# Fitting a Minibinder to an Excisionase-Family Protein

A proline sits in an exposed loop of our target, an excisionase-family DNA binding domain-containing protein from Actinomycetes. Against this loop and its neighbouring helices lies a two-helix minibinder of 63 residues.

Target sequence: MPVSTLNRDELLQLPAMVDLATAARALGVGRTKAYELAKSGAFPCPVLRIGTTYRVRTADLLRLVGIERQQPGSEDPPARTDT

Starting binder: MGFKDLSKKEKKEYLKDDREFYRNMLSLMKSNPGISKKFIKKYKKNFKKYEKDLEAEIKKTPD

Folding the sequences together gives this model.
Amino acid sequence: MPVSTLNRDELLQLPAMVDLATAARALGVGRTKAYELAKSGAFPCPVLRIGTTYRVRTADLLRLVGIERQQPGSEDPPARTDT
Amino acid sequence: MGFKDLSKKEKKEYLKDDREFYRNMLSLMKSNPGISKKFIKKYKKNFKKYEKDLEAEIKKTPD
Repeated sequence: MPVSTLNRDELLQLPAMVDLATAARALGVGRTKAYELAKSGAFPCPVLRIGTTYRVRTADLLRLVGIERQQPGSEDPPARTDT
Repeated sequence: MGFKDLSKKEKKEYLKDDREFYRNMLSLMKSNPGISKKFIKKYKKNFKKYEKDLEAEIKKTPD
């Protein structure tokens, strides 16, 4: 992989909150630019400031890039009627 | 090194990259019904202010 970005599978495995560096990788933007955008209020996702750190909700990243959680998992796969 | 330490040419290229990123993000937002129109409006406003600040810095940077 030539650029340190996150693919769809990696995005779906992120914790509920990520740091700004991880959010930047998800959007394909460099760390320095991401911090400048966040400080200016021009980051494309809501950014939470917690002390000296910035955090982004993974749900907001997924929504922005068009990855939706569609279906809950199957409830009873071994309960198939075939025997 | 921050933006202010860049040459005028480098600053222009930096802003060109910012505009392209902005256009891409705006396009994603507009095609996604899960993104509120209030957020899109705020994002445009914030980027416009950021863009003006960078343009002013470029204008006052010697060649």

All structures and binding effects here come from computation, and none is measured. Each round makes replacements in the incumbent, the best binder so far.

## Round 1

In the binder's first helix, Tyr14 hydrogen-bonds to target Glu36, and Asp17 grazes target Lys33. What happens with phenylalanine in place of Tyr14 and valine in place of Asp17?

The variant ranks lower and has no reliable pose. Losing a hydroxyl and a negative charge beside charged target residues may hurt, but the two effects cannot be separated.

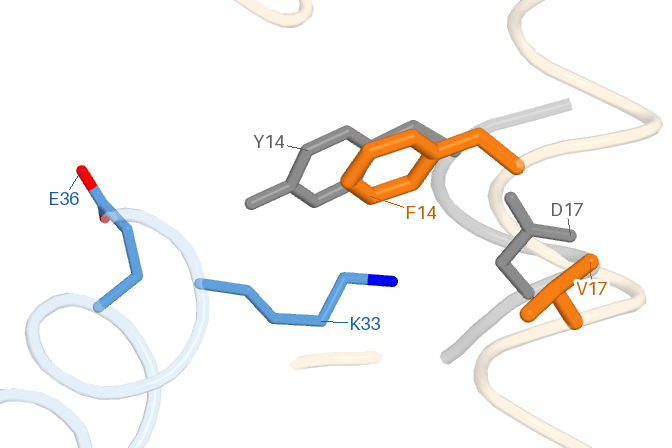
Phe14 and Val17 with target Lys33 and Glu36, showing old side chains in gray, new ones in orange and target residues in blue. Throughout, dashed lines are the polar contacts of just the one model drawn; the text counts only contacts that most of the models share.

## Round 2

On the binder's second helix, Phe39 rests against target Pro44, Cys45 and Pro46, while Tyr43 covers target Ala42, Phe43 and Pro44. What about valine in place of Phe39 and threonine in place of Tyr43?

The pair is predicted to destabilize the complex severely. No trustworthy pose emerges, though these short, branched side chains probably cannot cover the loop as rings do.

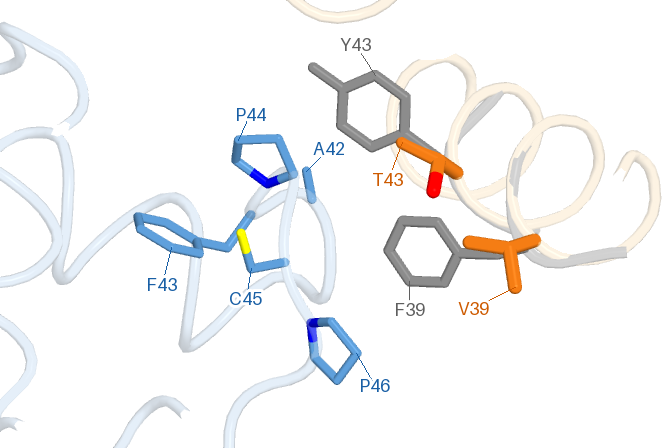
Val39 and Thr43, overlaid on the earlier pose, with target Ala42 through Pro46.

## Round 3

Binder Phe21 reaches from the first helix to target Leu27, Val29, Leu37 and Pro44. How does tryptophan in place of Phe21 fare?

It is predicted to bind more weakly, and its placement is uncertain. This hydrophobic patch may lack room for a double ring.

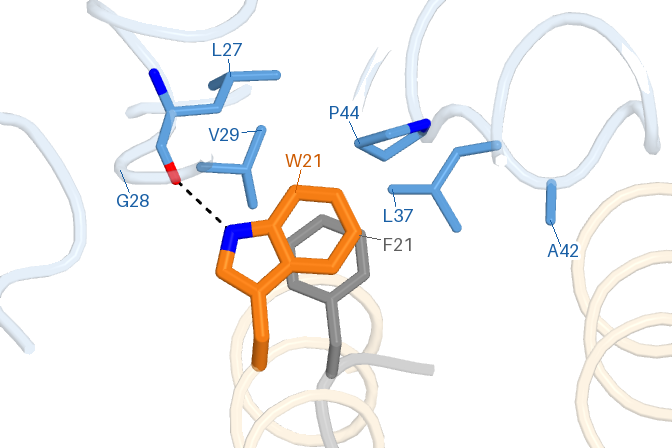
Trp21 with target Leu27, Val29, Leu37 and Pro44.

## Round 4

Binder Tyr14 hydrogen-bonds to target Glu36, and Ile35, in the binder's connecting loop, leans on target Arg63. What follows from tryptophan in place of Tyr14 and aspartate in place of Ile35?

The predicted effect is positive, and both replacements enter the incumbent. Trp14 lies against target Lys33 and Glu36, with a backbone hydrogen bond to that lysine, while Asp35 forms a salt bridge with target Arg63. Binder Asn32 shifts its hydrogen bond from the backbone of target Arg63 to that of Leu64. The broader ring, the charge pairing or both could be responsible.

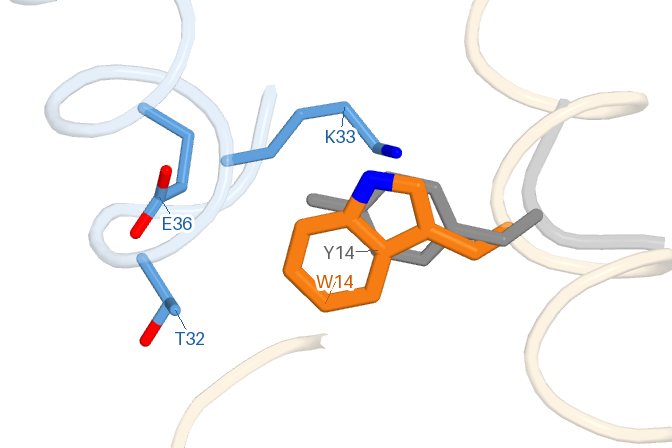
Trp14 with target Thr32, Lys33 and Glu36.

## Round 5

Binder Phe21 occupies the hydrophobic patch, and binder Tyr43 covers the proline loop. What do we expect from methionine in place of Phe21 and phenylalanine in place of Tyr43?

This design ranks far lower. Met21 still reaches target Leu37 and Pro44 but misses Leu27 and Val29, and contact with target Leu64 passes from binder Met29 to Met25. The new phenylalanine keeps the tyrosine's partners. An underfilled patch is a plausible cause, although the missing hydroxyl may also matter.

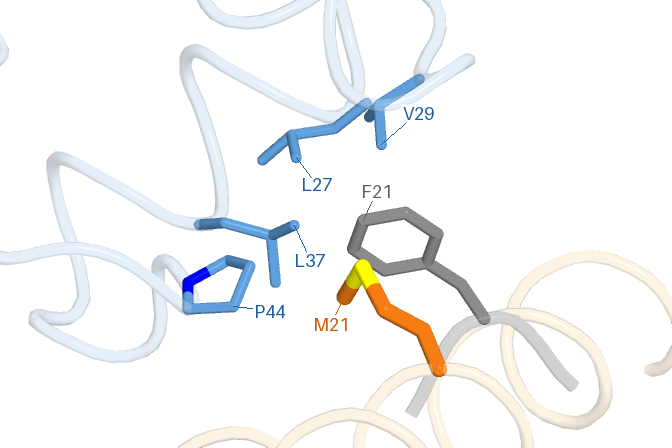
Met21 with target Leu27, Val29, Leu37 and Pro44.

## Round 6

Binder Leu28 touches target Leu64, and binder Asn46 sits against target Gly41, hydrogen-bonding to its backbone. What comes of phenylalanine in place of Leu28 and arginine in place of Asn46?

The variant is predicted to bind much worse, with no dependable pose. Both newcomers are larger, so either might crowd a close contact.

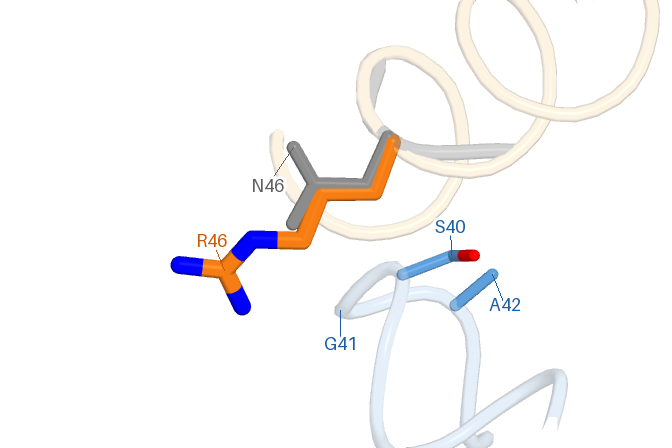
Arg46, overlaid on the earlier pose, with target Ser40, Gly41 and Ala42.

## Round 7

Gly34, in the binder's loop, only brushes target Arg63. Does serine in place of Gly34 matter?

The ranking hardly moves, and the incumbent stays. Ser34 does settle against target Arg63, but that contact apparently adds little.

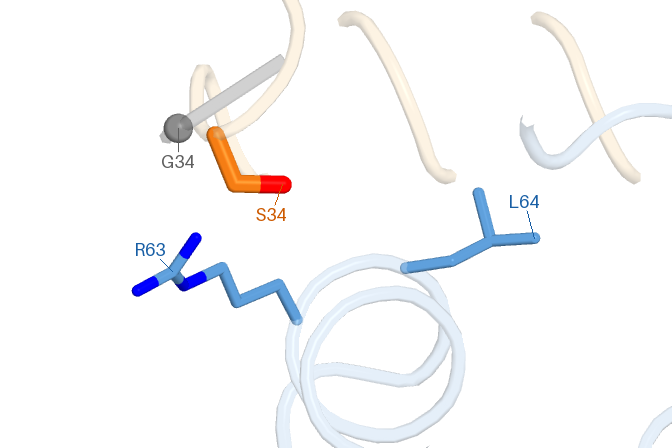
Ser34 with target Arg63 and Leu64.

## Round 8

Together, binder Phe39 and Tyr43 span target Ala42 through Pro46. What happens with leucine in place of Phe39 and phenylalanine in place of Tyr43?

The predicted effect is strongly negative, and the pose is unresolved. Hydrophobicity alone seems insufficient here. Every variant lacking Tyr43 so far has fallen sharply, though always alongside another replacement.

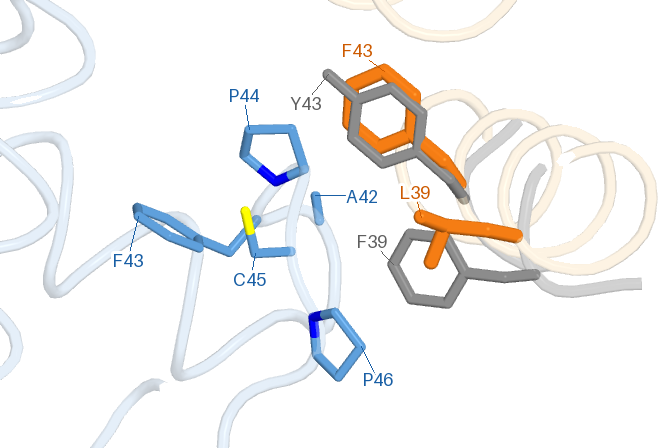
Binder Leu39 and Phe43, overlaid on the earlier pose, with target Ala42 through Pro46.

## Round 9

Late in the binder's first helix, Leu28 and Met29 both meet target Leu64, and Met29 also reaches target Pro44. How about glutamate in place of Leu28 and glutamine in place of Met29?

Together they are predicted to destabilize the complex greatly, leaving no credible pose. Polar groups are costly to remove from water, and this nonpolar surface probably offers little in return.

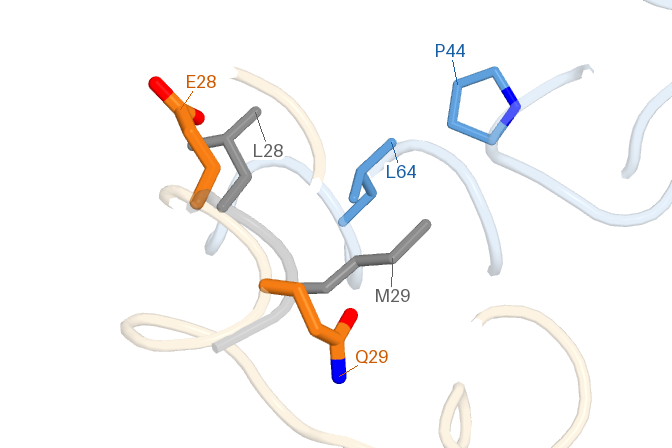
Glu28 and Gln29, overlaid on the earlier pose, with target Pro44 and Leu64.

## Round 10

Binder Phe39 lies across target Pro44, Cys45 and Pro46. What does tyrosine in place of Phe39 do?

It ranks lower, even though Tyr39 keeps those contacts and adds hydrogen bonds to the backbone of target Phe43 and Cys45. Perhaps the new bonds fail to repay the cost of stripping water from the hydroxyl.

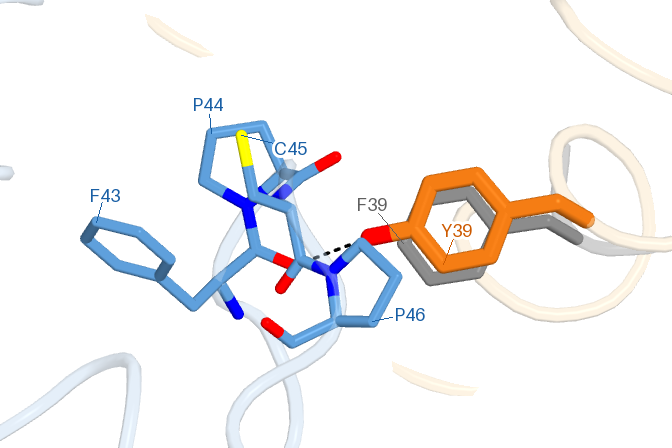
Tyr39 with target Phe43 through Pro46.

## Round 11

Binder Gly2 has no lasting target contact, and binder Gly34 skims target Arg63. What results from proline in place of Gly2 and serine in place of Gly34?

The design is predicted to bind better and becomes the incumbent. Neither new residue touches the target steadily, so the contacts do not explain the gain. Serine alone was neutral, which points to the proline or the combination, possibly through reduced backbone flexibility.

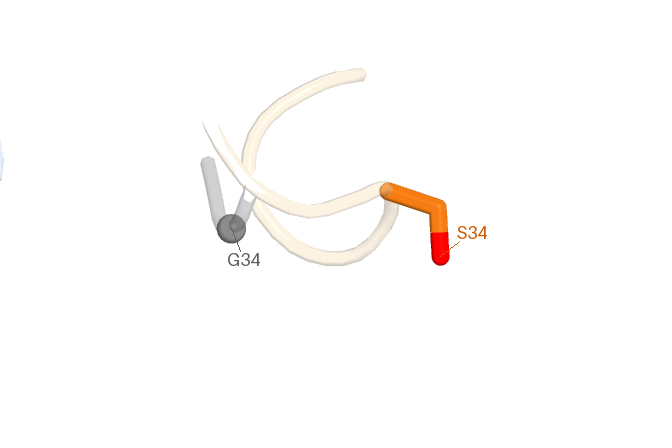
Ser34, with the old binder overlaid on the new pose and no target residue near enough to draw.

## Round 12

The ring of binder Phe39 still covers target Pro44 through Pro46. How does aspartate in place of Phe39 compare?

It is predicted to bind far more weakly and cannot be placed reliably. This lone replacement shows that the position matters, probably because a small charged group cannot match a ring's packing against prolines.

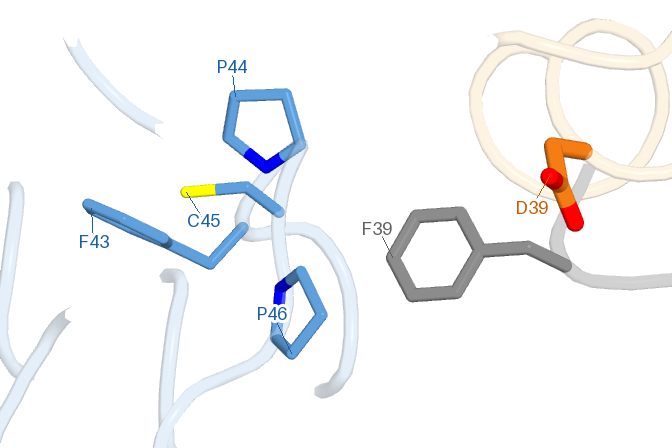
Asp39 with target Phe43 through Pro46.

## Round 13

Asp18, on the binder's first helix, touches target Lys33 and forms a salt bridge with it. What about methionine in place of Asp18?

The replacement is predicted to stabilize the complex and is carried forward. Met18 contacts target Lys33 and Leu37, while binder Asp17 takes over the salt bridge. Binder Asp35 pairs again with target Arg63, binder Asn46 reaches target Ala42, and binder Trp14 loses its backbone hydrogen bond. The likely benefit is added hydrophobic coverage while the lysine keeps a charged partner.

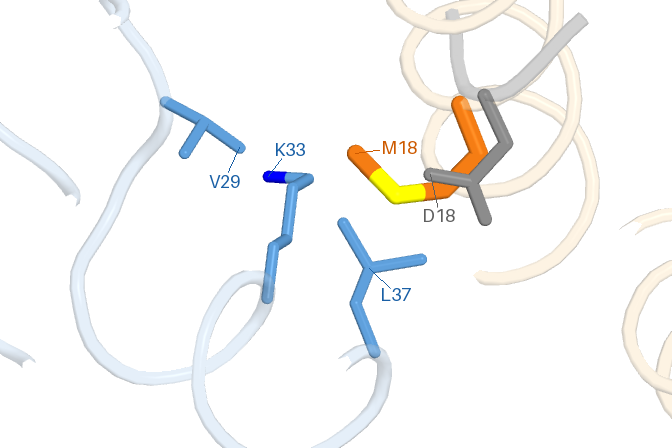
Met18 with target Val29, Lys33 and Leu37.

## Round 14

Binder Asn46 now fits against target Gly41 and Ala42, hydrogen-bonding to the glycine's backbone. What changes with serine in place of Asn46?

The predicted effect is negative. Ser46 preserves the hydrogen bond but loses the packing, and among other shifts, binder Phe47 leaves target Ala42. Asparagine seems to contribute through its shape as well as its polarity.

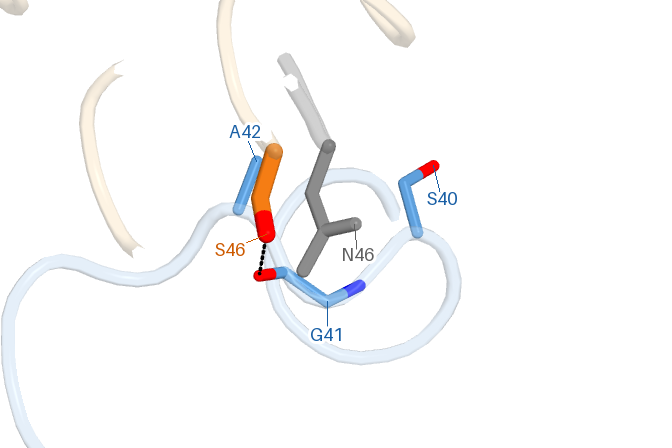
Ser46 with target Ser40, Gly41 and Ala42.

## Round 15

Binder Phe39 retains its contacts with target Pro44, Cys45 and Pro46. How does tyrosine in place of Phe39 fare in the present incumbent?

Again it is predicted to bind worse. Tyr39 now hydrogen-bonds to the backbone of target Pro44 and packs only against Pro46. The same outcome in two backgrounds suggests that this spot prefers a wholly nonpolar ring.

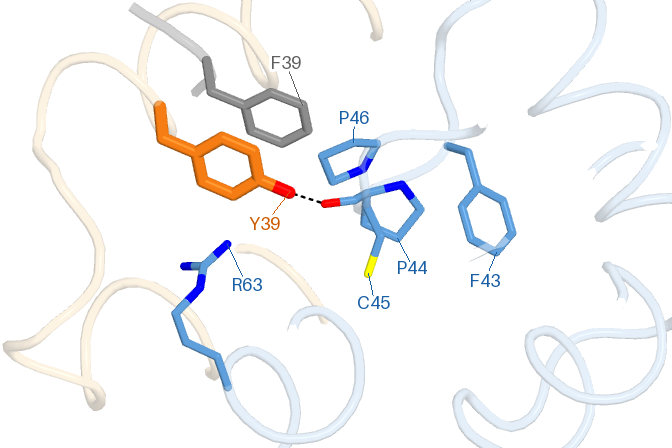
Tyr39 with target Phe43 through Pro46 and Arg63.

## Round 16

Glu57, on the binder's second helix, makes no regular contact with the target. What does aspartate in place of Glu57 bring?

Predicted binding is essentially unchanged, so the incumbent remains. Asp57 keeps the charge and likewise finds no steady partner on the target.

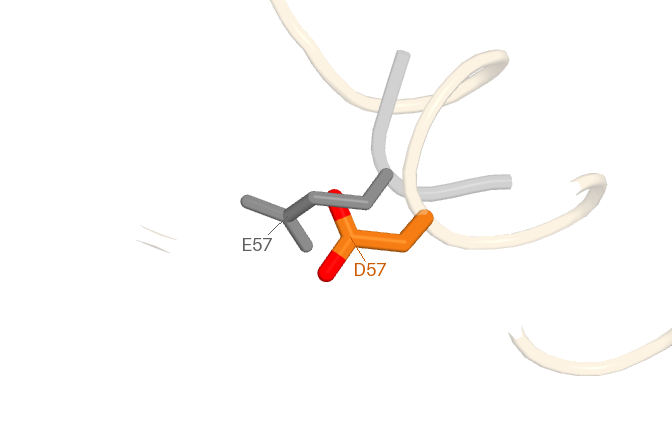
Asp57, with no target residue close enough to show.

## Round 17

Neither Glu10 nor Ser31, both in the binder's first helix, consistently touches the target. What happens with glycine in place of Glu10 and arginine in place of Ser31?

The variant ranks about level and is not kept. Both new residues also stay out of the interface, which probably explains the result.

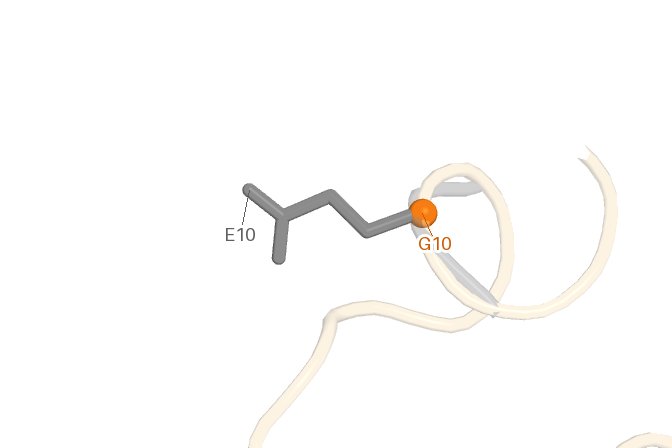
Gly10, with no target residue within drawing range.

## What this target wants

The best design comes from round 13. It carries Pro2, Trp14, Met18, Ser34 and Asp35, ranks far higher than the start, and has a confidently predicted interface.

Final binder: MPFKDLSKKEKKEWLKDMREFYRNMLSLMKSNPSDSKKFIKKYKKNFKKYEKDLEAEIKKTPD

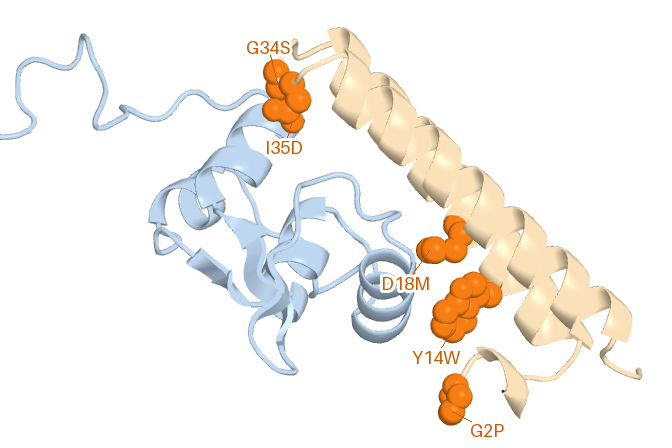
The final complex, with the target pale blue, the binder pale orange and side chains that differ from the start as orange spheres.

The predictions favor a hydrophobic collar around target Pro44, built from binder Phe21, Met25, Met29, Phe39 and Tyr43, with Leu28 alongside on target Leu64. Single replacements support phenylalanine at binder positions 21 and 39, and asparagine at 46 against target Gly41. The case for binder Leu28, Met29 and Tyr43 rests on paired replacements.

Near target Lys33 and Leu37, they favor methionine at binder position 18, with neighbouring Asp17 supplying the charge. Binder Trp14, against target Lys33 and Glu36, and binder Asp35, opposite target Arg63, are favored as a pair. So are binder Pro2 and Ser34, the latter touching target Arg63 in the final model.

On the binder, the predictions argue against a bulkier ring at position 21, a hydroxyl or negative charge at 39, shrinking 39 and 43 together, a polar pair at 28 and 29, and a shorter side chain at 46.